Fitting a Nanobody to a Sinorhizobium Peptidase A2 Domain Protein

A surface that mixes hydrophobic side chains with charged and polar groups poses a double problem: a binder must cover the former without stripping water from the latter and leaving them unpaired. The site considered here, on a peptidase A2 domain-containing protein from Sinorhizobium, spread such a mixture across a helix, strands and loops. All structures and changes in binding described below were computed by a model that scored predicted interfaces, and none was measured.

Target sequence: MSKEILMPKTLTLTRESDRDTIYIPIHVFDVGYTKSGELAAELDTGNDHTCIRQNVFDAIGLVADGRMIQVNGVTGGAAGRTARISIGIETANGHKIKISNHEVVVLPTMTCNVLFGRDMLEFFDVAITRGGTTVLTFD

Starting nanobody: QVQLQESGGGLVQPGGSLRLSCAASGSVSRILAMGWYRQPPGKQREWVATINNKGIINYADSVKGRFAISRDNAKNTVYLQMNDLKPEDTAVYYCNALLWKGDSWGQGTQVTVSS

Folding the sequences together gives this model.
């Protein structure tokens, strides 16, 4: 029997300074995969929900039709409307990670397009190393 | 990194037409979509129309059939043709560019529809 070592699916991100934002390249899809957009998600462990700016929905043609909820995090709380989307992440080896039918909160005003909150830690491990390196590891 | 300059606003009678323009400059290769929003007097800003970098166009229901968005990729300019204007279309119209990490806004151009 040949021994096959399964390599973890990883994405390595770099930044110039340890104070710079950690951005994850992503694809955002509607649940039916008929509409999409390529964006950067800011990793924000201070936020309990993943949030997406309304402009992204406008640009892709998505509609947030869920319930109103309060988001607690770095802004001290904001009200938003929930929506279901799918999120794609491509690893360094070309593996495509799909997070399907994930609940997010759509906010009318944000300084970035997508904030990945603590809800995303269900899907990947994060290792942040000084010197500007961040490694995401997926199952 | 992207600057947006709107033009084409003004005063028009009901039933009239106006064409808004928004020129983008700076780091324009990163623009994923451009669009128009408007803020009527005393109301919140509302979405009007968007055209993305693949040419897909979306409109708010309130303007479908009356407004048309288009883009000149060579000039990095989007246009909003507004036909059959009504007093409720009175607003400051803002251009928006969606970038990979965030967005940029123009300063706005006033559109007033009145007799």
């Amino acid at each position: 029997m040949s021994k096959e070592i399964l390599m973890p699916k990883t994405l390595t991100l770099t930044r110039e300074s340890d104070r710079d934002t950690i951005y994850i390249p992503i694809h955002v899809f509607d649940v039916g995969y008929t509409k999409s957009g390529e964006l950067a998600a800011e990793l924000d462990t201070g936020n309990d929900h993943t949030c997406i700016r309304q402009n992204v929905f406008d640009a892709i043609g998505l509609v947030a039709d869920g319930r109103m909820i309060q988001v607690n995090g770095v802004t001290g709380g904001a009200a938003g409307r929930t929506a279901r989307i799918s999120i794609g992440i491509e690893t360094a080896n070309g593996h495509k990670i799909k997070i399907s039918n994930h609940e997010v909160v759509v906010l009318p005003t944000m300084t970035c397009n997508v904030l990945f909150g603590r809800d995303m830690l269900e899907f990947f491990d994060v290792a942040i190393t000084r010197g500007g390196t961040t490694v995401l590891t997926f199952d | 990194q992207v600057q947006l300059q709107e033009s084409g606003g003004g005063l028009v009678q009901p039933g009239g037409s106006l064409r808004l323009s928004c020129a983008a400059s700076g780091s324009v290769s990163r623009i994923l979509a451009m669009g128009w929003y408007r803020q009527p007097p005393g109301k919140q800003r509302e979405w009007v129309a968007t055209i993305n970098n693949k040419g897909i166009i979306n409109y708010a229901d309130s303007v479908k059939g009356r407004f048309a968005i288009s883009r000149d990729n060579a000039k990095n300019t989007v246009y909003l043709q507004m036909n059959d204007l009504k007093p409720e279309d009175t607003a400051v119209y803002y251009c928006n560019a969606l970038l990979w990490k965030g967005d940029s806004w123009g300063q706005g151009t006033q559109v007033t529809v009145s007799s």

Residues are numbered sequentially along each chain, not by an antibody scheme, and belong to the nanobody unless marked as the target's.

The first round made G102D in CDR3, where glycine only grazed target R53 and N113. The predicted effect was positive, and the variant became the working design. Aspartate brushed the same residues and target T111 without forming a salt bridge, so the gain may have come from looser attraction to the positively charged arginine.

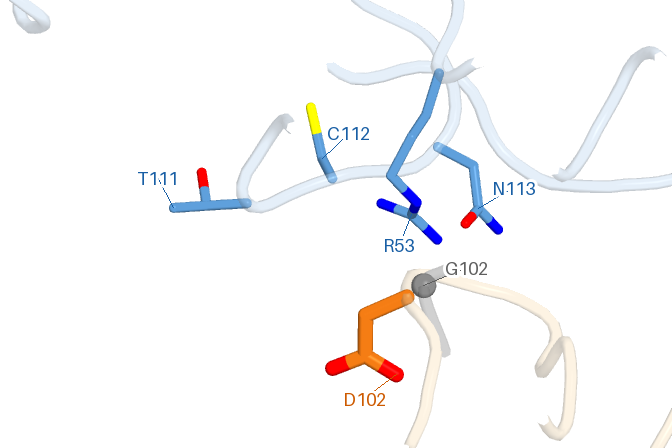
G102D beside target R53, T111, C112 and N113, with the old residue in gray, the new one in orange and target residues in blue. These views use one predicted model apiece and draw its polar contacts as dashes; only those that persist from model to model count as bonds in the text.

Next came T50P in CDR2, where threonine rested against D58 and A59 of the target helix. The variant ranked lower and was set aside. Proline kept only the contact with target D58, although N52 now met target A59. Its rigid ring and missing backbone NH may have suited this position poorly.

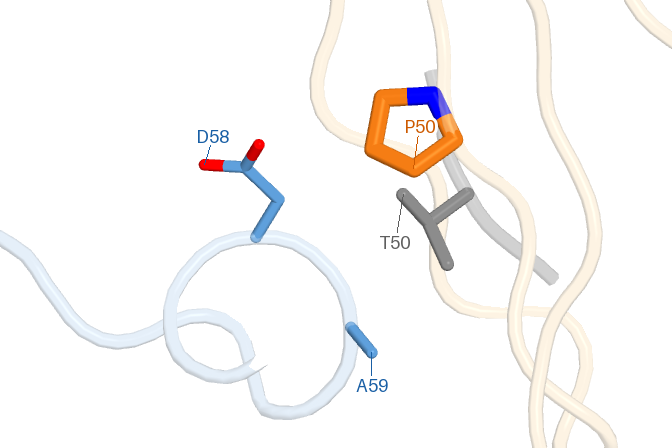
T50P beside target D58 and A59.

Round three made I56T at a CDR2 position with no consistent target contact. It scored above the working design and was carried forward. Threonine made no consistent contact either, so the interface did not explain the gain.

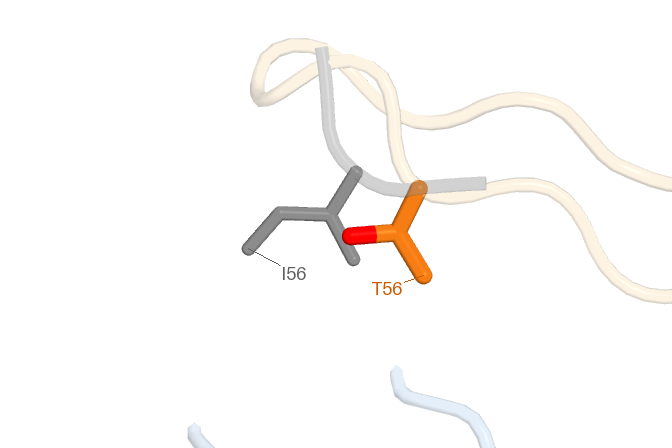
I56T, with no target residue near enough to show.

Round four combined N96H+K101R+D103E in CDR3. N96 hydrogen-bonded to target N55, while K101 lay against target Y23 and shared a backbone hydrogen bond with target N113. D103 formed a salt bridge with target R53 and a hydrogen bond with target N55. Predicted binding was essentially unchanged, and the mutations were not kept. Histidine and glutamate preserved the polar interactions, and arginine still met target Y23, but its backbone bond was lost, as was the contact between A33 and target A59. The set appeared tolerable, though opposing effects could have cancelled.

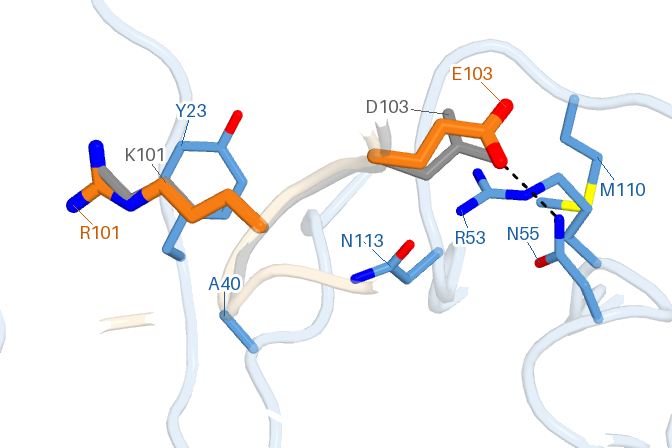
D103E and K101R with target Y23, R53, N55 and N113.

In round five, L98M replaced a CDR3 leucine that sat against target V56. The mutation was predicted to impair binding and was dropped. Methionine reached both V56 and A59 of the target, while A33 lost its contact with that alanine. The longer, more flexible chain may have cost more to hold in place than its reach repaid.

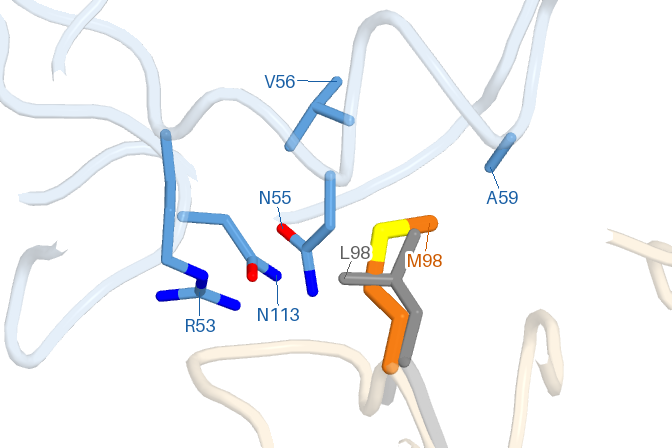
L98M among target R53, N55, V56, A59 and N113.

Round six introduced L32F+K54Q+L98I. In CDR1, L32 skimmed target E38 and L39; in CDR2, K54 just reached target S36; and L98 leaned on target V56. The variant scored far above the working design and replaced it. F32 nestled against target G37, L39 and I60, Q54 hydrogen-bonded to target S36, and I98 covered target N55 as well as V56. Contacts from A33 to target A59 and from T50 to target D58 disappeared. Fuller hydrophobic packing and the new hydrogen bond were both plausible contributors, but this round could not divide the credit.

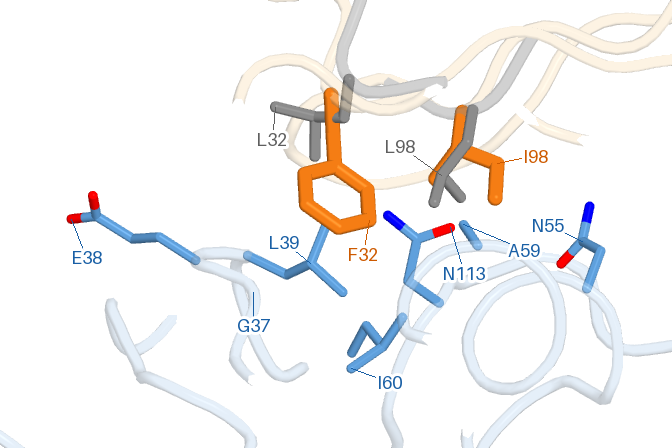
L98I and L32F with target G37, L39, N55, A59 and I60.

Round seven tested I98L+D102G+D103S, restoring two starting residues and changing a third position. I98 had contacted target N55 and V56, D102 had lain loosely by target R53 and the T111 to N113 loop, and D103 had engaged target R53 and N55. The predicted effect was strongly negative, so the working design stood. Leucine retained both helix contacts, but glycine and serine made only glancing ones. The salt bridge vanished, along with the backbone bond from K101 to target N113. Removing two negative charges near an arginine was a likely cause.

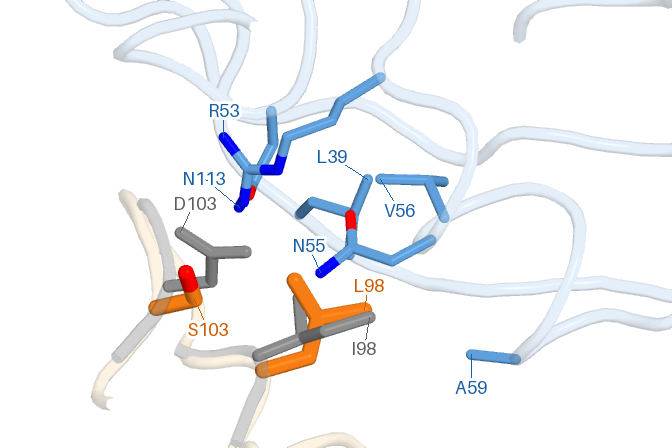
I98L and D103S with target R53, N55, V56 and N113.

Round eight made D103S alone, again replacing the partner of target R53 and N55. This variant ranked far lower and was discarded. Serine hydrogen-bonded to the arginine but lost the salt bridge, the close packing and the bond to target N55. A small neutral hydroxyl apparently could not replace the carboxylate, and this mutation could account for much of the preceding loss.

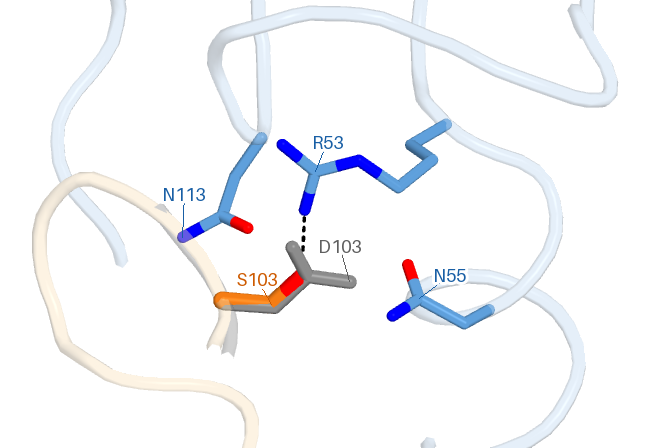
D103S beside target R53, N55 and N113.

The ninth round brought T50V+N96S+W100V. T50 touched target A59, N96 bonded to target N55, and W100 in CDR3 spread over target P25, L39 and A40. The combination scored below the working design and was not adopted. V50 kept its contact, and V100 kept the backbone bonds to target A40 and N113 but no longer reached target P25. S96 lost steady contact, while T56 gained a hydrogen bond to target D30. Shortening either residue 96 or residue 100 could have explained the decline.

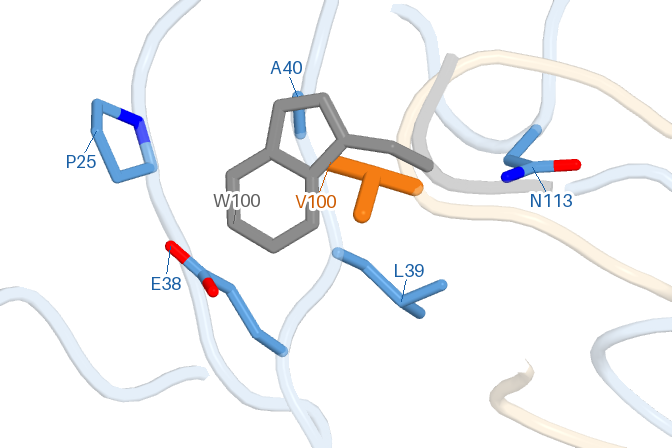
W100V with target P25, E38, L39, A40 and N113.

In round ten, D102E lengthened the acid that hovered by target R53 and the neighbouring loop. The predicted effect was neutral, and aspartate stayed. Glutamate also touched this region only lightly. Together with the first round, this suggested that charge mattered more here than exact shape.

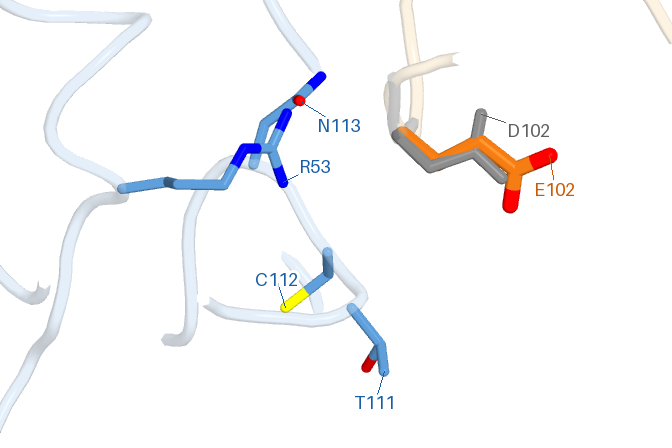
D102E beside target R53, T111, C112 and N113.

Round eleven made L99H at a CDR3 residue whose backbone hydrogen-bonded to target N113. It ranked about level with the working design and was not retained. The bond survived, as might be expected for a main-chain interaction. New contacts elsewhere, including a salt bridge from R30 to target E38, brought no net predicted benefit.

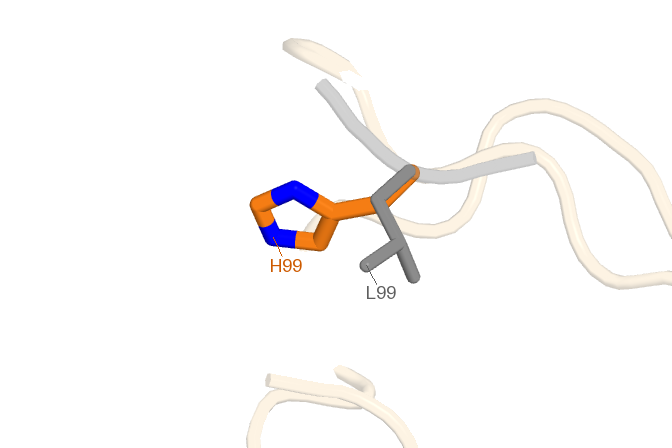
L99H, with no target residue close enough to draw.

Round twelve applied F32L, reverting the phenylalanine that lay against target G37, L39 and I60. It was predicted to impair binding greatly, and F32 remained. Of those partners, leucine held only target L39. This single change showed the importance of F32 in the model, probably because its broad ring spanned the space between the target's strand and helix.

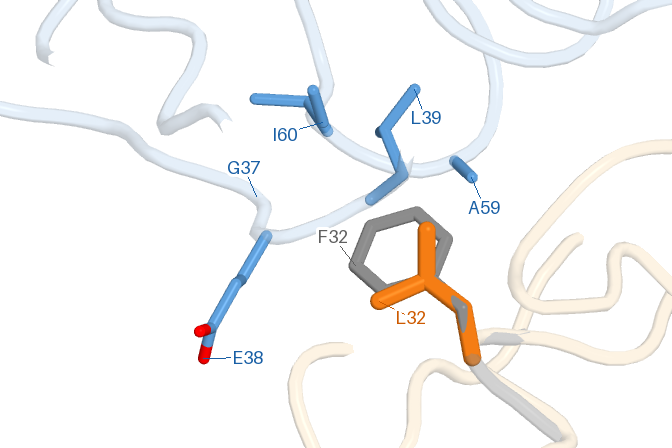
F32L among target G37, E38, L39, A59 and I60.

In round thirteen, D103W put an aromatic residue in place of the acid paired with target R53 and N55. The variant scored far below the working design and was rejected. Tryptophan pressed against target R53, T111 and C112 but made neither polar interaction. Although framework Y37 gained a bond to target N55, N96 lost its own, F32 left target L39, and W100 lost its backbone bond to target N113. The bulk seemed to disturb the wider interface while doing nothing to replace the charge.

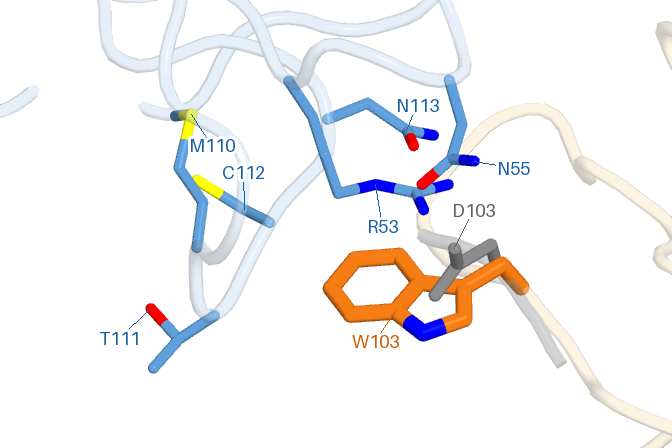
D103W with target R53, N55, T111, C112 and N113.

Round fourteen changed the asparagine bonded to target N55 through N96T. The predicted effect was negative, and asparagine was kept. Threonine scarcely reached that partner. Like serine earlier, it was probably too short for a hydrogen bond that asparagine and histidine could both make.

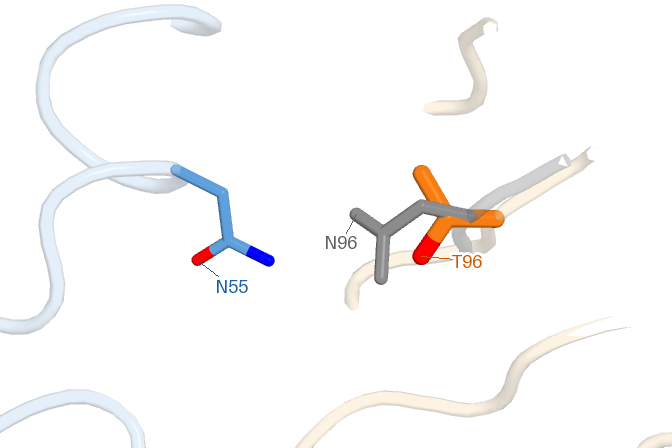
N96T beside target N55.

Round fifteen tried L99T, returning to the leucine whose main chain bonded to target N113. Predicted binding held about steady, and leucine stayed. Threonine preserved the bond, while the adjacent W100 traded target P25 and L39 for target Y23. Again, the backbone seemed to be what counted at position 99.

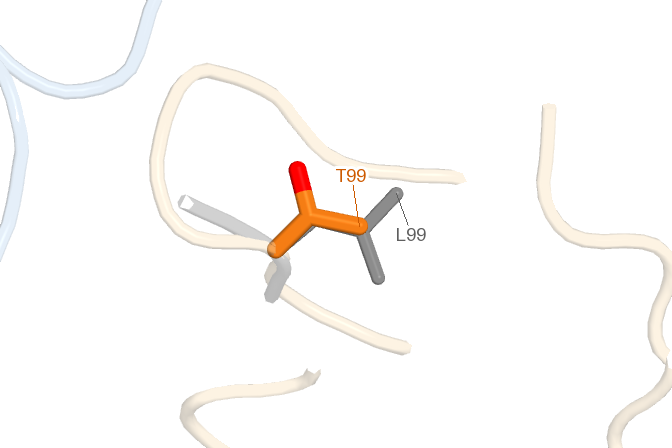
L99T, with no target residue within drawing range.

The best design overall carried L32F+K54Q+I56T+L98I+G102D. It ranked far higher than the starting nanobody, and its interface was predicted with confidence.

Final nanobody: QVQLQESGGGLVQPGGSLRLSCAASGSVSRIFAMGWYRQPPGKQREWVATINNQGTINYADSVKGRFAISRDNAKNTVYLQMNDLKPEDTAVYYCNAILWKDDSWGQGTQVTVSS

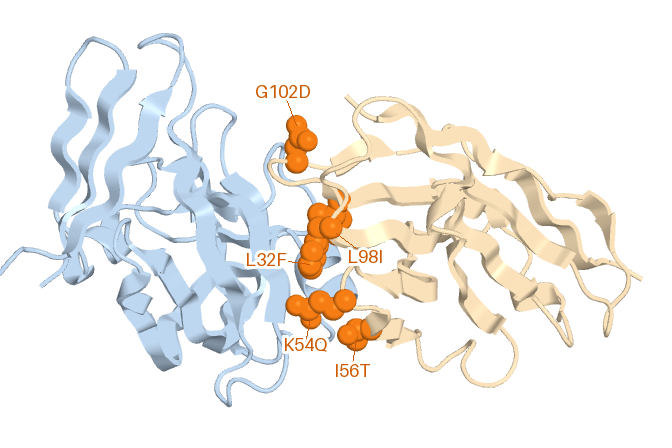
The final complex, with the target in pale blue, the nanobody in pale orange and side chains that differ from the start as orange spheres.

Against this target, the predictions most clearly favored phenylalanine at position 32, covering target G37, L39 and I60, and an acid at 103, pairing with target R53 and N55. They also favored an acid at 102 and a polar side chain at 96 long enough to reach target N55. Threonine was preferred to isoleucine at 56 for no evident reason. I98 on the target helix, Q54 at target S36 and W100 over target P25, L39 and A40 belonged to the best interface, though their separate contributions were not established. Framework Y37 and W47 met target D58, and the backbone of residues 99 to 101 held target A40 and N113, leaving some freedom in the side chain at 99. The predictions disfavored leucine at 32, proline at 50, threonine at 96, methionine at 98, and an uncharged replacement at 103, whether small or bulky.